Engineering a nanobody against dynein light chain roadblock

Target, dynein light chain roadblock from Rhabditida: MADVEETIKRIQAQKGVVGVIVMDSLGRAIRSTLDEEATNQHSTLLQQLCDKTRGVIRELDASNDLTFVRIRTKKNEIMIVPDRDYLLAVFENLAS

Starting nanobody: QVQLVESGGGMVQPGGSLRLSCAASGFTISNADMSWVRRAPGKGPEWVSDILFGGALIYYADSVKGRFTISRDNAKNTLYLQMNSLKPEDTALYYCVKLPGLFSKEEYSWGQGTQVTVSS

Predicted starting complex, target first:
């Protein structure tokens, strides 16, 4: 009854959420609520960004680790959550 | 072994407030994804709120958004639900739930529930 799909469904159902991607450490999408083209484009780039961000945090303090990245753009917000060997990306419309 | 014990329910007038507590044992609450779920009389379970990934993601059902706040105290290993501006339709048995991790095969763990009754 452990269910990644149920968690993704609850997140996607939140008002303002437009997409959810779960990807592995190589940037391959495992689960996605976006179409194939958008999924592939975002998963590779976001994995690379998260990996570099983790490196920066560890270089600043080797006993620290990245837990969450929140990115606000002109069009949206992107939340990236590293979880063991996987990444969860959540795409939201801008909140007022 | 996982154990969840809810408390803080009771009877309150419309517009009132209650804070539910869920004492957790058998696991560290800061490492877990947690939820509040309620069951109104004669109805199936309704998801109320999630606190996921160490608190990085917090979500609410539309019916409680702006009125309820999920939180936790990691030192006390306790989950909370602050309920403000209560309405009669909030009357339900409220459960604290430990969710499985993203890629875990573990099962959901449920508390016994605490009754909230909103009436004049």
């Amino acid at each position: 009854m452990a269910d990644v799909e149920e968690t993704i469904k609850r997140i996607q159902a939140q008002k303002g959420v437009v997409g959810v991607i779960v990807m592995d450490s190589l940037g391959r999408a495992i689960r996605s609520t976006l179409d194939e083209e958008a999924t592939n484009q975002h998963s590779t780039l976001l994995q690379q960004l998260c990996d570099k961000t983790r490196g920066v945090i560890r270089e600043l303090d080797a006993s620290n680790d990245l837990t969450f990245v929140r990115i606000r753009t002109k069009k949206n917000e992107i939340m990236i959550v590293p979880d063991r060997d996987y990444l969860l990306a959540v795409f939201e419309n801008l909140a007022s | 072994q996982v154990q969840l014990v809810e408390s803080g329910g009771g009877m309150v007038q419309p517009g009132g407030s209650l804070r539910l507590s869920c004492a957790a044992s058998g696991f560290t609450i800061s490492n877990a994804d947690m939820s509040w779920v309620r069951r109104a009389p004669g109805k199936g379970p309704e998801w109320v709120s999630d606190i996921l990934f160490g608190g990085a993601l917090i979500y609410y059902a539309d019916s409680v958004k702006g009125r309820f706040t999920i939180s936790r105290d990691n030192a006390k290993n306790t989950l909370y639900l602050q309920m403000n501006s209560l309405k009669p339709e909030d009357t339900a048995l409220y459960y604290c739930v430990k969710l499985p991790g993203l890629f875990s095969k573990e099962e959901y763990s449920w508390g016994q529930g605490t009754q909230v009754t909103v009436s004049s």

The site spans the target's N-terminal tail, a helix bearing E6, T7, R10 and I11, and strands with hydrophobic residues such as V22, M79, V81 and L88. The nanobody's CDR2 lies across helix and strands, while CDR3 reaches toward the tail. Numbering is sequential along each chain, with no antibody scheme.

Every structure and binding effect described here is computed, not measured. Each design is compared with the parent sequence, meaning the best one so far.

1. The first design is D50N/F103Y. In the nanobody, D50 forms a salt bridge with target R10, and F103 nestles among target V4, V22, I30 and Y86. The pair is predicted to be deleterious, and no reliable pose emerges. Losing the charge pair could be responsible, as could bringing a hydroxyl into a hydrophobic patch.

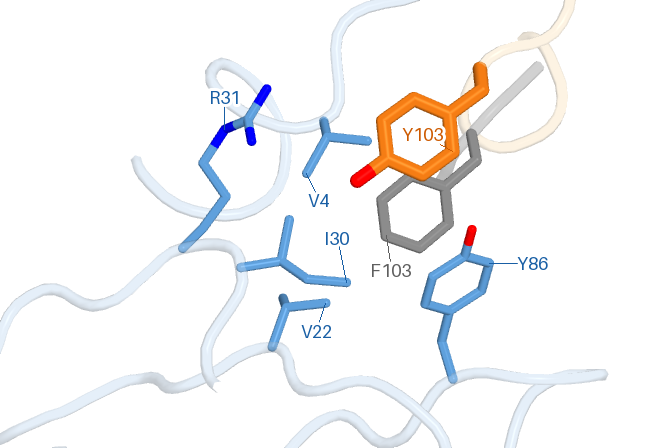
F103Y overlaid on the parent pose, with the old side chain gray, the new one orange, and target V4, V22, I30 and Y86 blue. The close-ups each come from a single predicted structure, whose polar contacts are dashed; a bond that most other predictions lack is treated as absent in the text.

2. F103A/S104L changes the same aromatic residue and its CDR3 neighbor, which grazes target A2. This too is predicted to be deleterious. The binding mode is uncertain, but alanine would probably leave much of the ring's space empty.

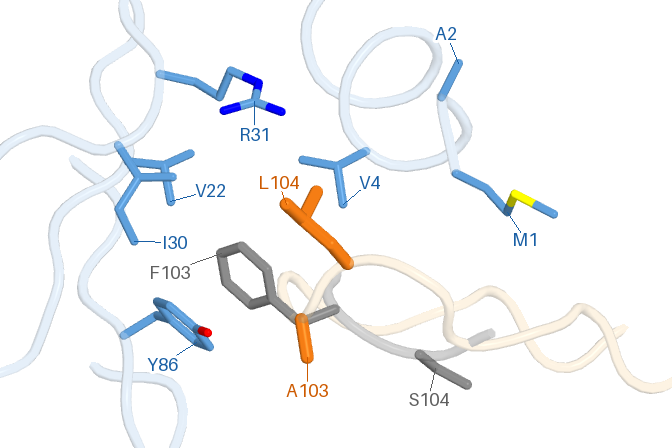
F103A/S104L near target A2, V4, V22 and Y86.

3. L52Y/K105R replaces a CDR2 leucine resting on target I11 and a CDR3 lysine with no steady partner. The swaps are predicted to be beneficial, and both enter the parent sequence. Y52 keeps the I11 contact and hydrogen-bonds to target R10, while R105 lies against target M1. Nanobody D62 gains a salt bridge to target K15 and Y108 meets target E6, although D50's packing on R10 and Y60's backbone bond to target Q14 disappear. Tyrosine plausibly suits this partly polar, partly hydrophobic helix face, but either swap could supply the gain.

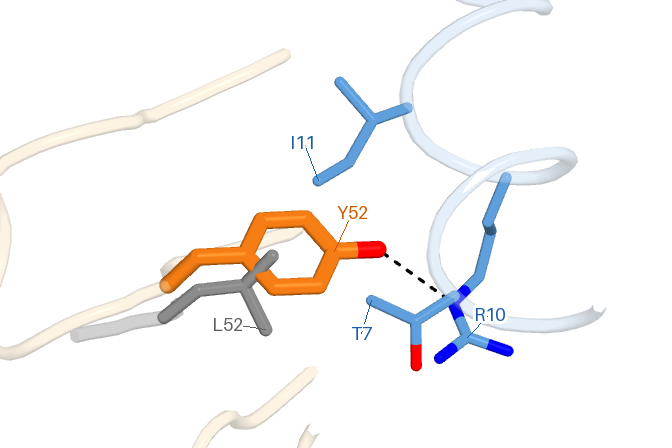
L52Y beside target T7, R10 and I11.

4. R105I/E106W/Y108Q alters CDR3, where R105 touches target M1, E106 brushes A2, and Y108 hydrogen-bonds to E6 and R10. The combination is predicted to be strongly deleterious. No dependable complex results; glutamine may be unable to reproduce the tyrosine's hold on the helix.

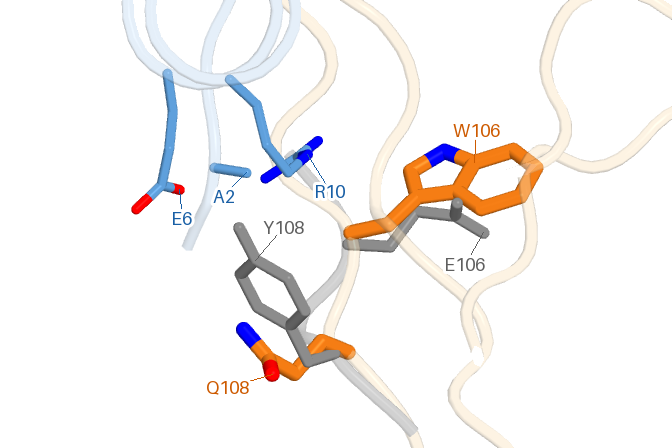
Y108Q/E106W overlaid on the parent pose near target A2, E6 and R10.

5. In F103S/R105F, the outgoing phenylalanine contacts target V4, V22 and Y86, and the arginine contacts M1. The predicted effect is deleterious, with no settled pose. A small polar serine is probably a poor partner for the two valines.

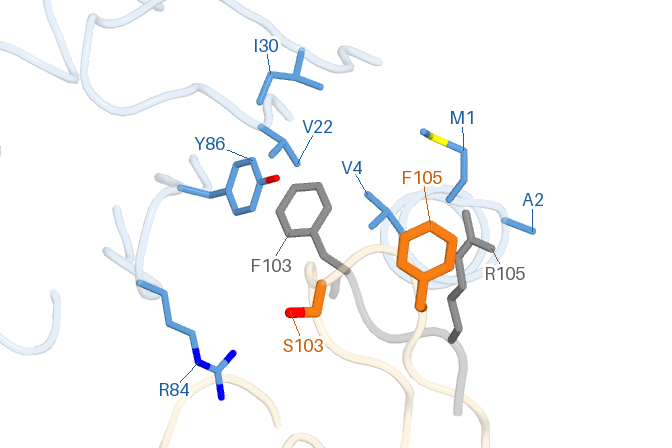
F103S/R105F with target M1, V4, V22 and Y86.

6. F53W/F103M exchanges two phenylalanines, F53 of CDR2 on target V81 and L88, and F103 on V4, V22 and Y86. This design is predicted to be strongly deleterious and cannot be placed reliably. Tryptophan may be too large for its spot on the strands, though methionine could also contribute.

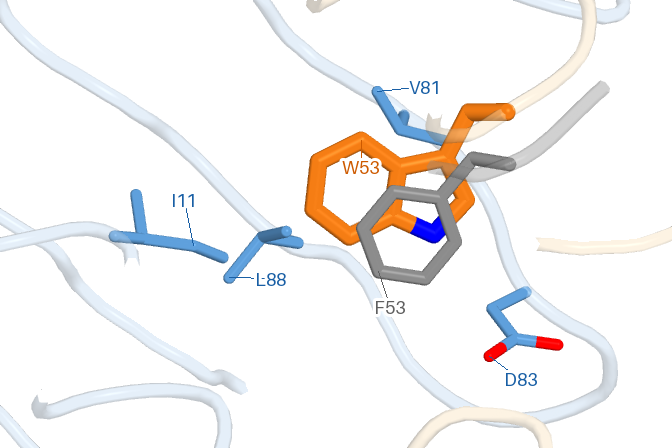
F53W among target I11, V81, D83 and L88.

7. Next comes Y52D/L102F/E106L. Y52 engages target R10 and I11, and E106 skims A2. L102 touches target T7 and V22 and shares a backbone hydrogen bond with V4. A strongly deleterious effect is predicted, without a clear pose. Aspartate would likely give up the packing on I11, and phenylalanine might crowd the loop.

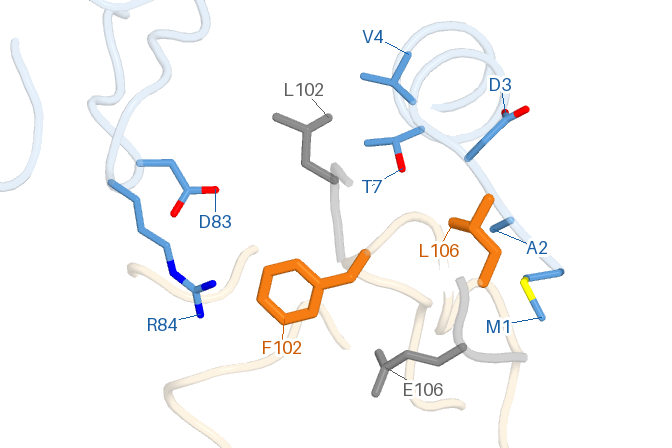
L102F/E106L overlaid on the parent pose near target A2, V4 and T7.

8. Y52F/Y59P/S104M again changes the partner of target R10 and I11. Y59 of CDR2 contacts target I11, Q14 and V17 and hydrogen-bonds to E92, while S104 hardly reaches A2 and D3. The swaps are predicted to be deleterious. New contacts are unresolved, but neither phenylalanine nor proline can supply a tyrosine's side-chain hydrogen bond, which may account for the loss.

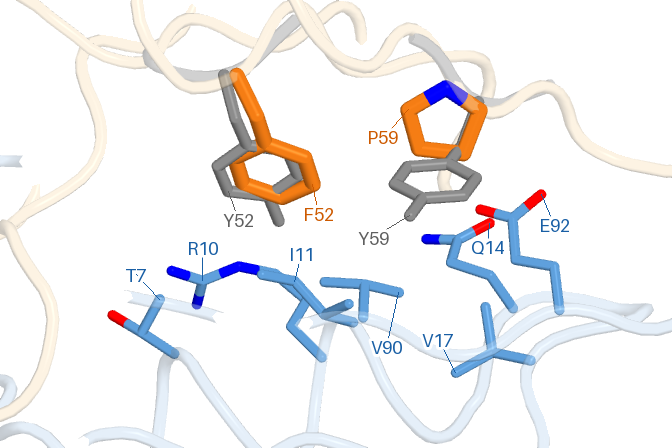
Y59P/Y52F overlaid on the parent pose near target R10, I11, Q14 and E92.

9. P100A/E106D/Y108L combines two marginal positions, P100 near target T7 and R10 and E106 near A2, with the tyrosine bonded to E6 and R10. The result is predicted to be strongly deleterious, and its geometry is uncertain. Lost hydrogen bonds and a more flexible CDR3 are both possible causes.

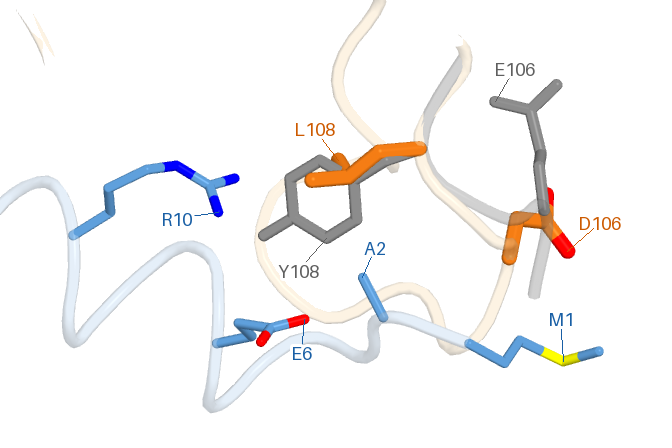
Y108L/E106D overlaid on the parent pose near target A2, E6 and R10.

10. F103L/E106D/Y108T changes the ring on target V4, V22 and Y86, the glutamate near A2, and the tyrosine on E6 and R10. Together they are predicted to be strongly deleterious. With no trustworthy pose, the cost cannot be divided among the swaps.

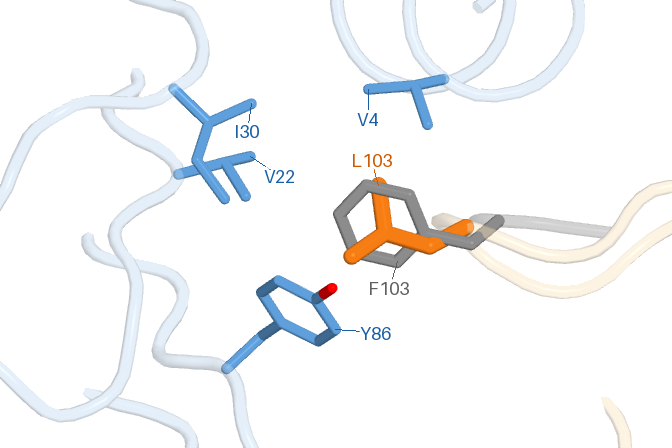
F103L among target V4, V22, I30 and Y86.

11. L99Q/F103I replaces a CDR3 leucine lying against target R10, along with the ring on V4, V22 and Y86. The design is predicted to be deleterious. Q99 hydrogen-bonds to target T7 and R10, and I103 touches I30 and Y86 but neither valine. Farther away, nanobody Y59 loses target V17 and E92, and D62 loses its salt bridge to K15. These losses may outweigh the new hydrogen bonds.

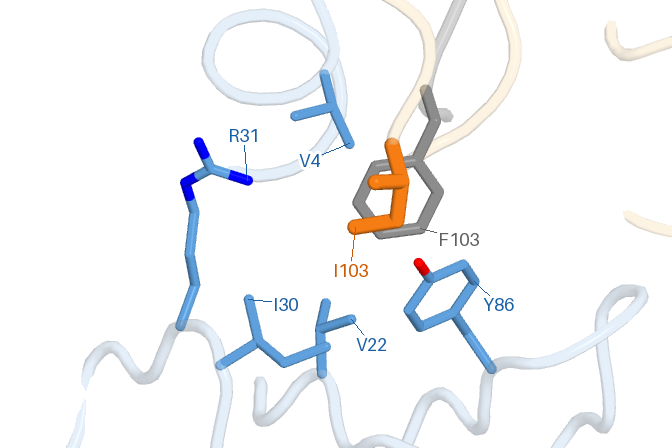
F103I among target V4, V22, I30 and Y86.

12. F53Y/L57W acts where CDR2 meets the target strands, with F53 on V81 and L88 and L57 on M79. The prediction is strongly deleterious, and no convincing pose is found. This hydrophobic surface may lack room for the added bulk or the hydroxyl.

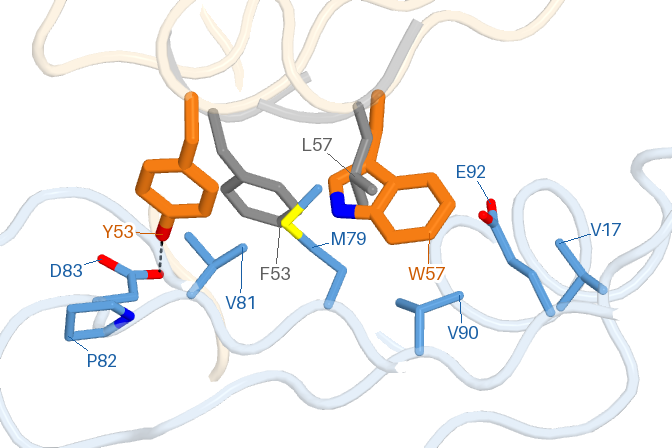
L57W/F53Y facing target M79, V81, D83 and V90.

13. L57F/E106D/Y108L swaps the residues that meet target M79, A2, and the E6 and R10 pair, respectively. It is predicted to be deleterious. Its contacts cannot be read reliably, although leucine's inability to replace the Y108 hydrogen bonds offers one explanation.

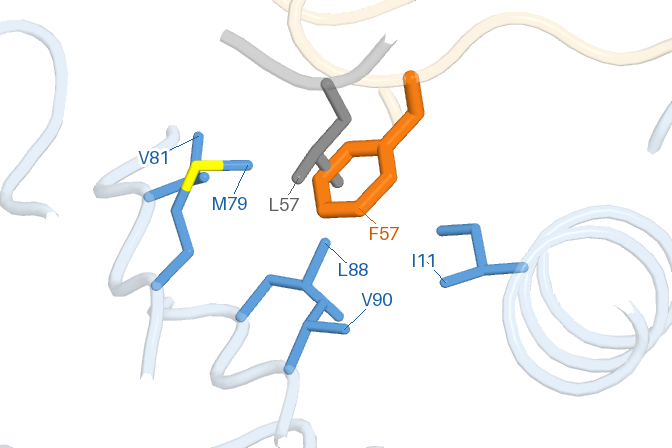
L57F near target I11, M79, V81 and V90.

14. Y52L/R105K/Y108T restores two starting residues and adds a threonine. In the parent sequence, Y52 holds target R10 and I11, R105 touches M1, and Y108 bonds to E6 and R10. A deleterious change is predicted, with the pose left uncertain. Removing both tyrosine partners of R10 is a likely cost.

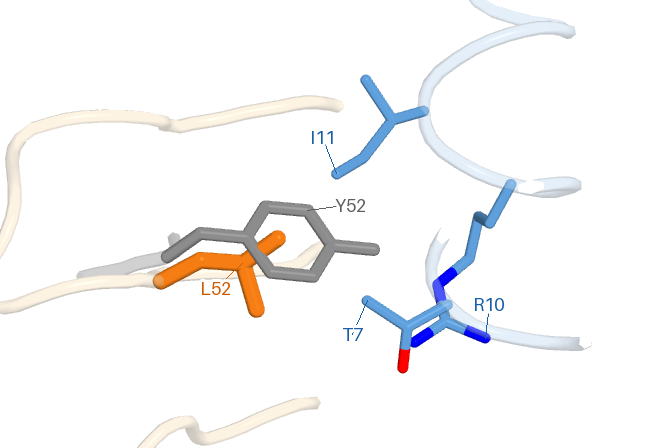
Y52L beside target T7, R10 and I11.

15. N31D/D33F/F103L changes two CDR1 residues that lack steady contacts, plus the ring on target V4, V22 and Y86. The design is predicted to be strongly beneficial, and all three swaps join the parent sequence. F33 rests on target T7, D31 just reaches R84, and L103 retains only Y86. The backbones of nanobody P100 and G101 now hydrogen-bond to T7, which L102 no longer touches, and R105 extends to target V4. Trading a charge for a ring at 33 may help seat CDR3 on the helix, though no swap is isolated. F103L also appears in design 10, so its accompanying swaps evidently matter.

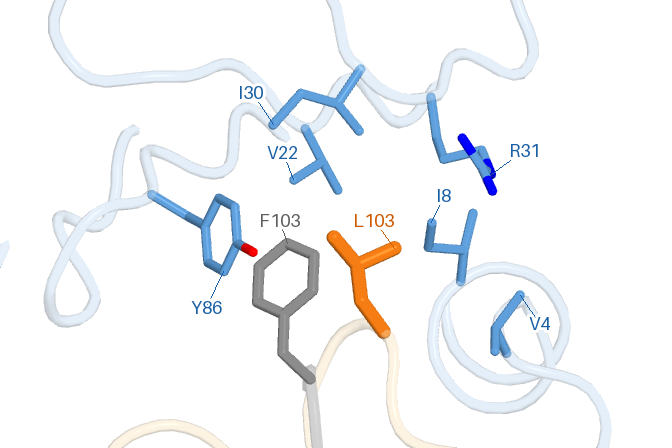
F103L with target V4, I8, V22, I30 and Y86.

16. E107F/Y108L replaces a glutamate that touches target M1 and bonds to its backbone, and a tyrosine that lies on E6 and R10 and bonds to E6. The pair is predicted to be deleterious. F107 settles on target A2 and V4, L108 touches E5 and makes a backbone hydrogen bond with D3, and nanobody S35 bonds to R10. These new contacts apparently do not repay those surrendered.

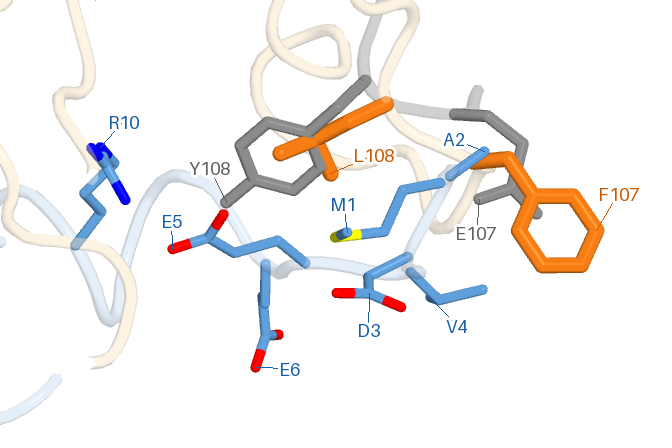
Y108L/E107F along target M1 through E6, with R10.

17. A32G/G54V/Y108L changes the same partner of target E6 and R10, together with CDR1 and CDR2 positions that have no steady contact. It is predicted to be strongly deleterious, with no dependable pose. Beyond the tyrosine's loss, adding one glycine and removing another could disturb the loop shapes.

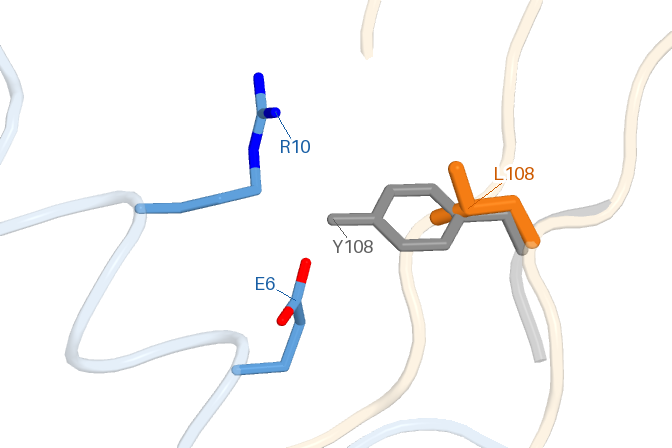
Y108L overlaid on the parent pose beside target E6 and R10.

18. In D31L/Y52L, the aspartate lightly contacts target R84, and the tyrosine engages R10 and I11. A strongly deleterious outcome is predicted. The complex is poorly defined, but both swaps remove a polar group near a target arginine, which may explain the result.

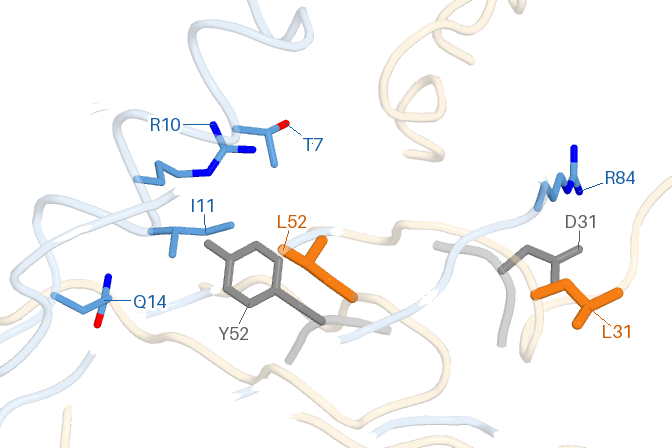
Y52L/D31L with target R10, I11 and R84.

19. Y59T/R105M/E106L touches two regions. Y59 lies on target Q14 and V17 and bonds to E92. R105 contacts target M1 and V4 and pairs with the backbone of A2, a residue that E106 grazes. The swaps are predicted to be strongly deleterious, and no reliable structure follows. Threonine is probably too short to cover the tyrosine's contacts.

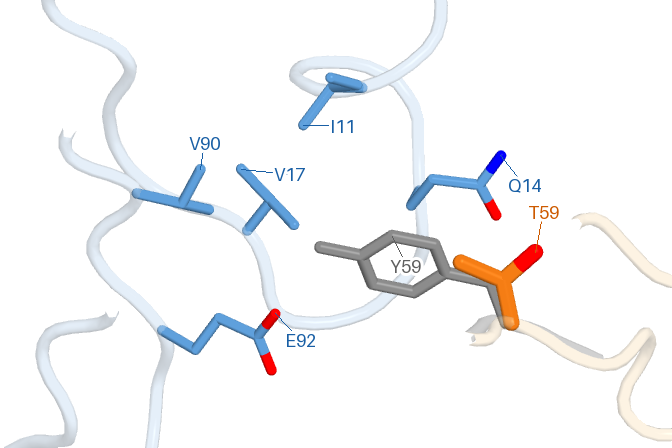
Y59T overlaid on the parent pose near target Q14, V17 and E92.

The best sequence is design 15, which carries N31D/D33F/L52Y/F103L/K105R. Its interface is confidently modelled, and it is predicted to be a large improvement on the start.

Final nanobody: QVQLVESGGGMVQPGGSLRLSCAASGFTISDAFMSWVRRAPGKGPEWVSDIYFGGALIYYADSVKGRFTISRDNAKNTLYLQMNSLKPEDTALYYCVKLPGLLSREEYSWGQGTQVTVSS

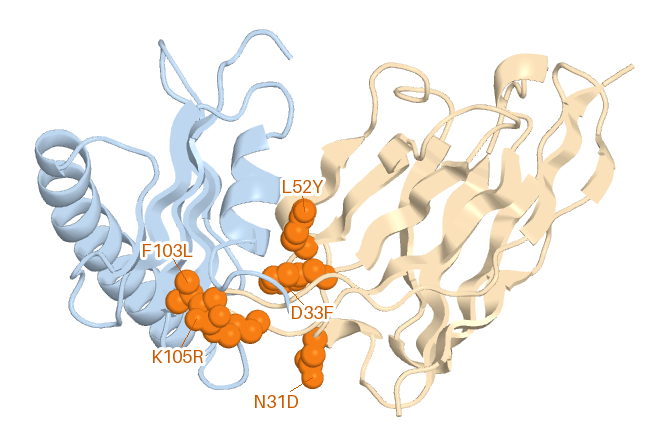
The final complex, with the target pale blue, the nanobody pale orange, and side chains that differ from the start as orange spheres.

The predictions favor a binder that surrounds the target helix with aromatic and hydrogen-bonding groups. Target R10 takes a salt bridge from D50 and a hydrogen bond from Y52, with W47, L99 and Y108 alongside. Target T7 takes the F33 ring and hydrogen bonds from the CDR3 backbone. On the strands, the favored binder residues are hydrophobic: phenylalanine at 53, leucine at 57 and 102, and leucine or phenylalanine at 103, depending on context. At the edges, binder Y59 and D62 pair with target E92 and K15, while R105 and E107 hold the tail.

The predictions disfavor designs that remove the binder's tyrosines at 52, 59 or 108, neutralize D50, enlarge 53 or 57, or put a small or polar residue at 103. Because every design combines several swaps, each of these preferences remains an inference about the individual position.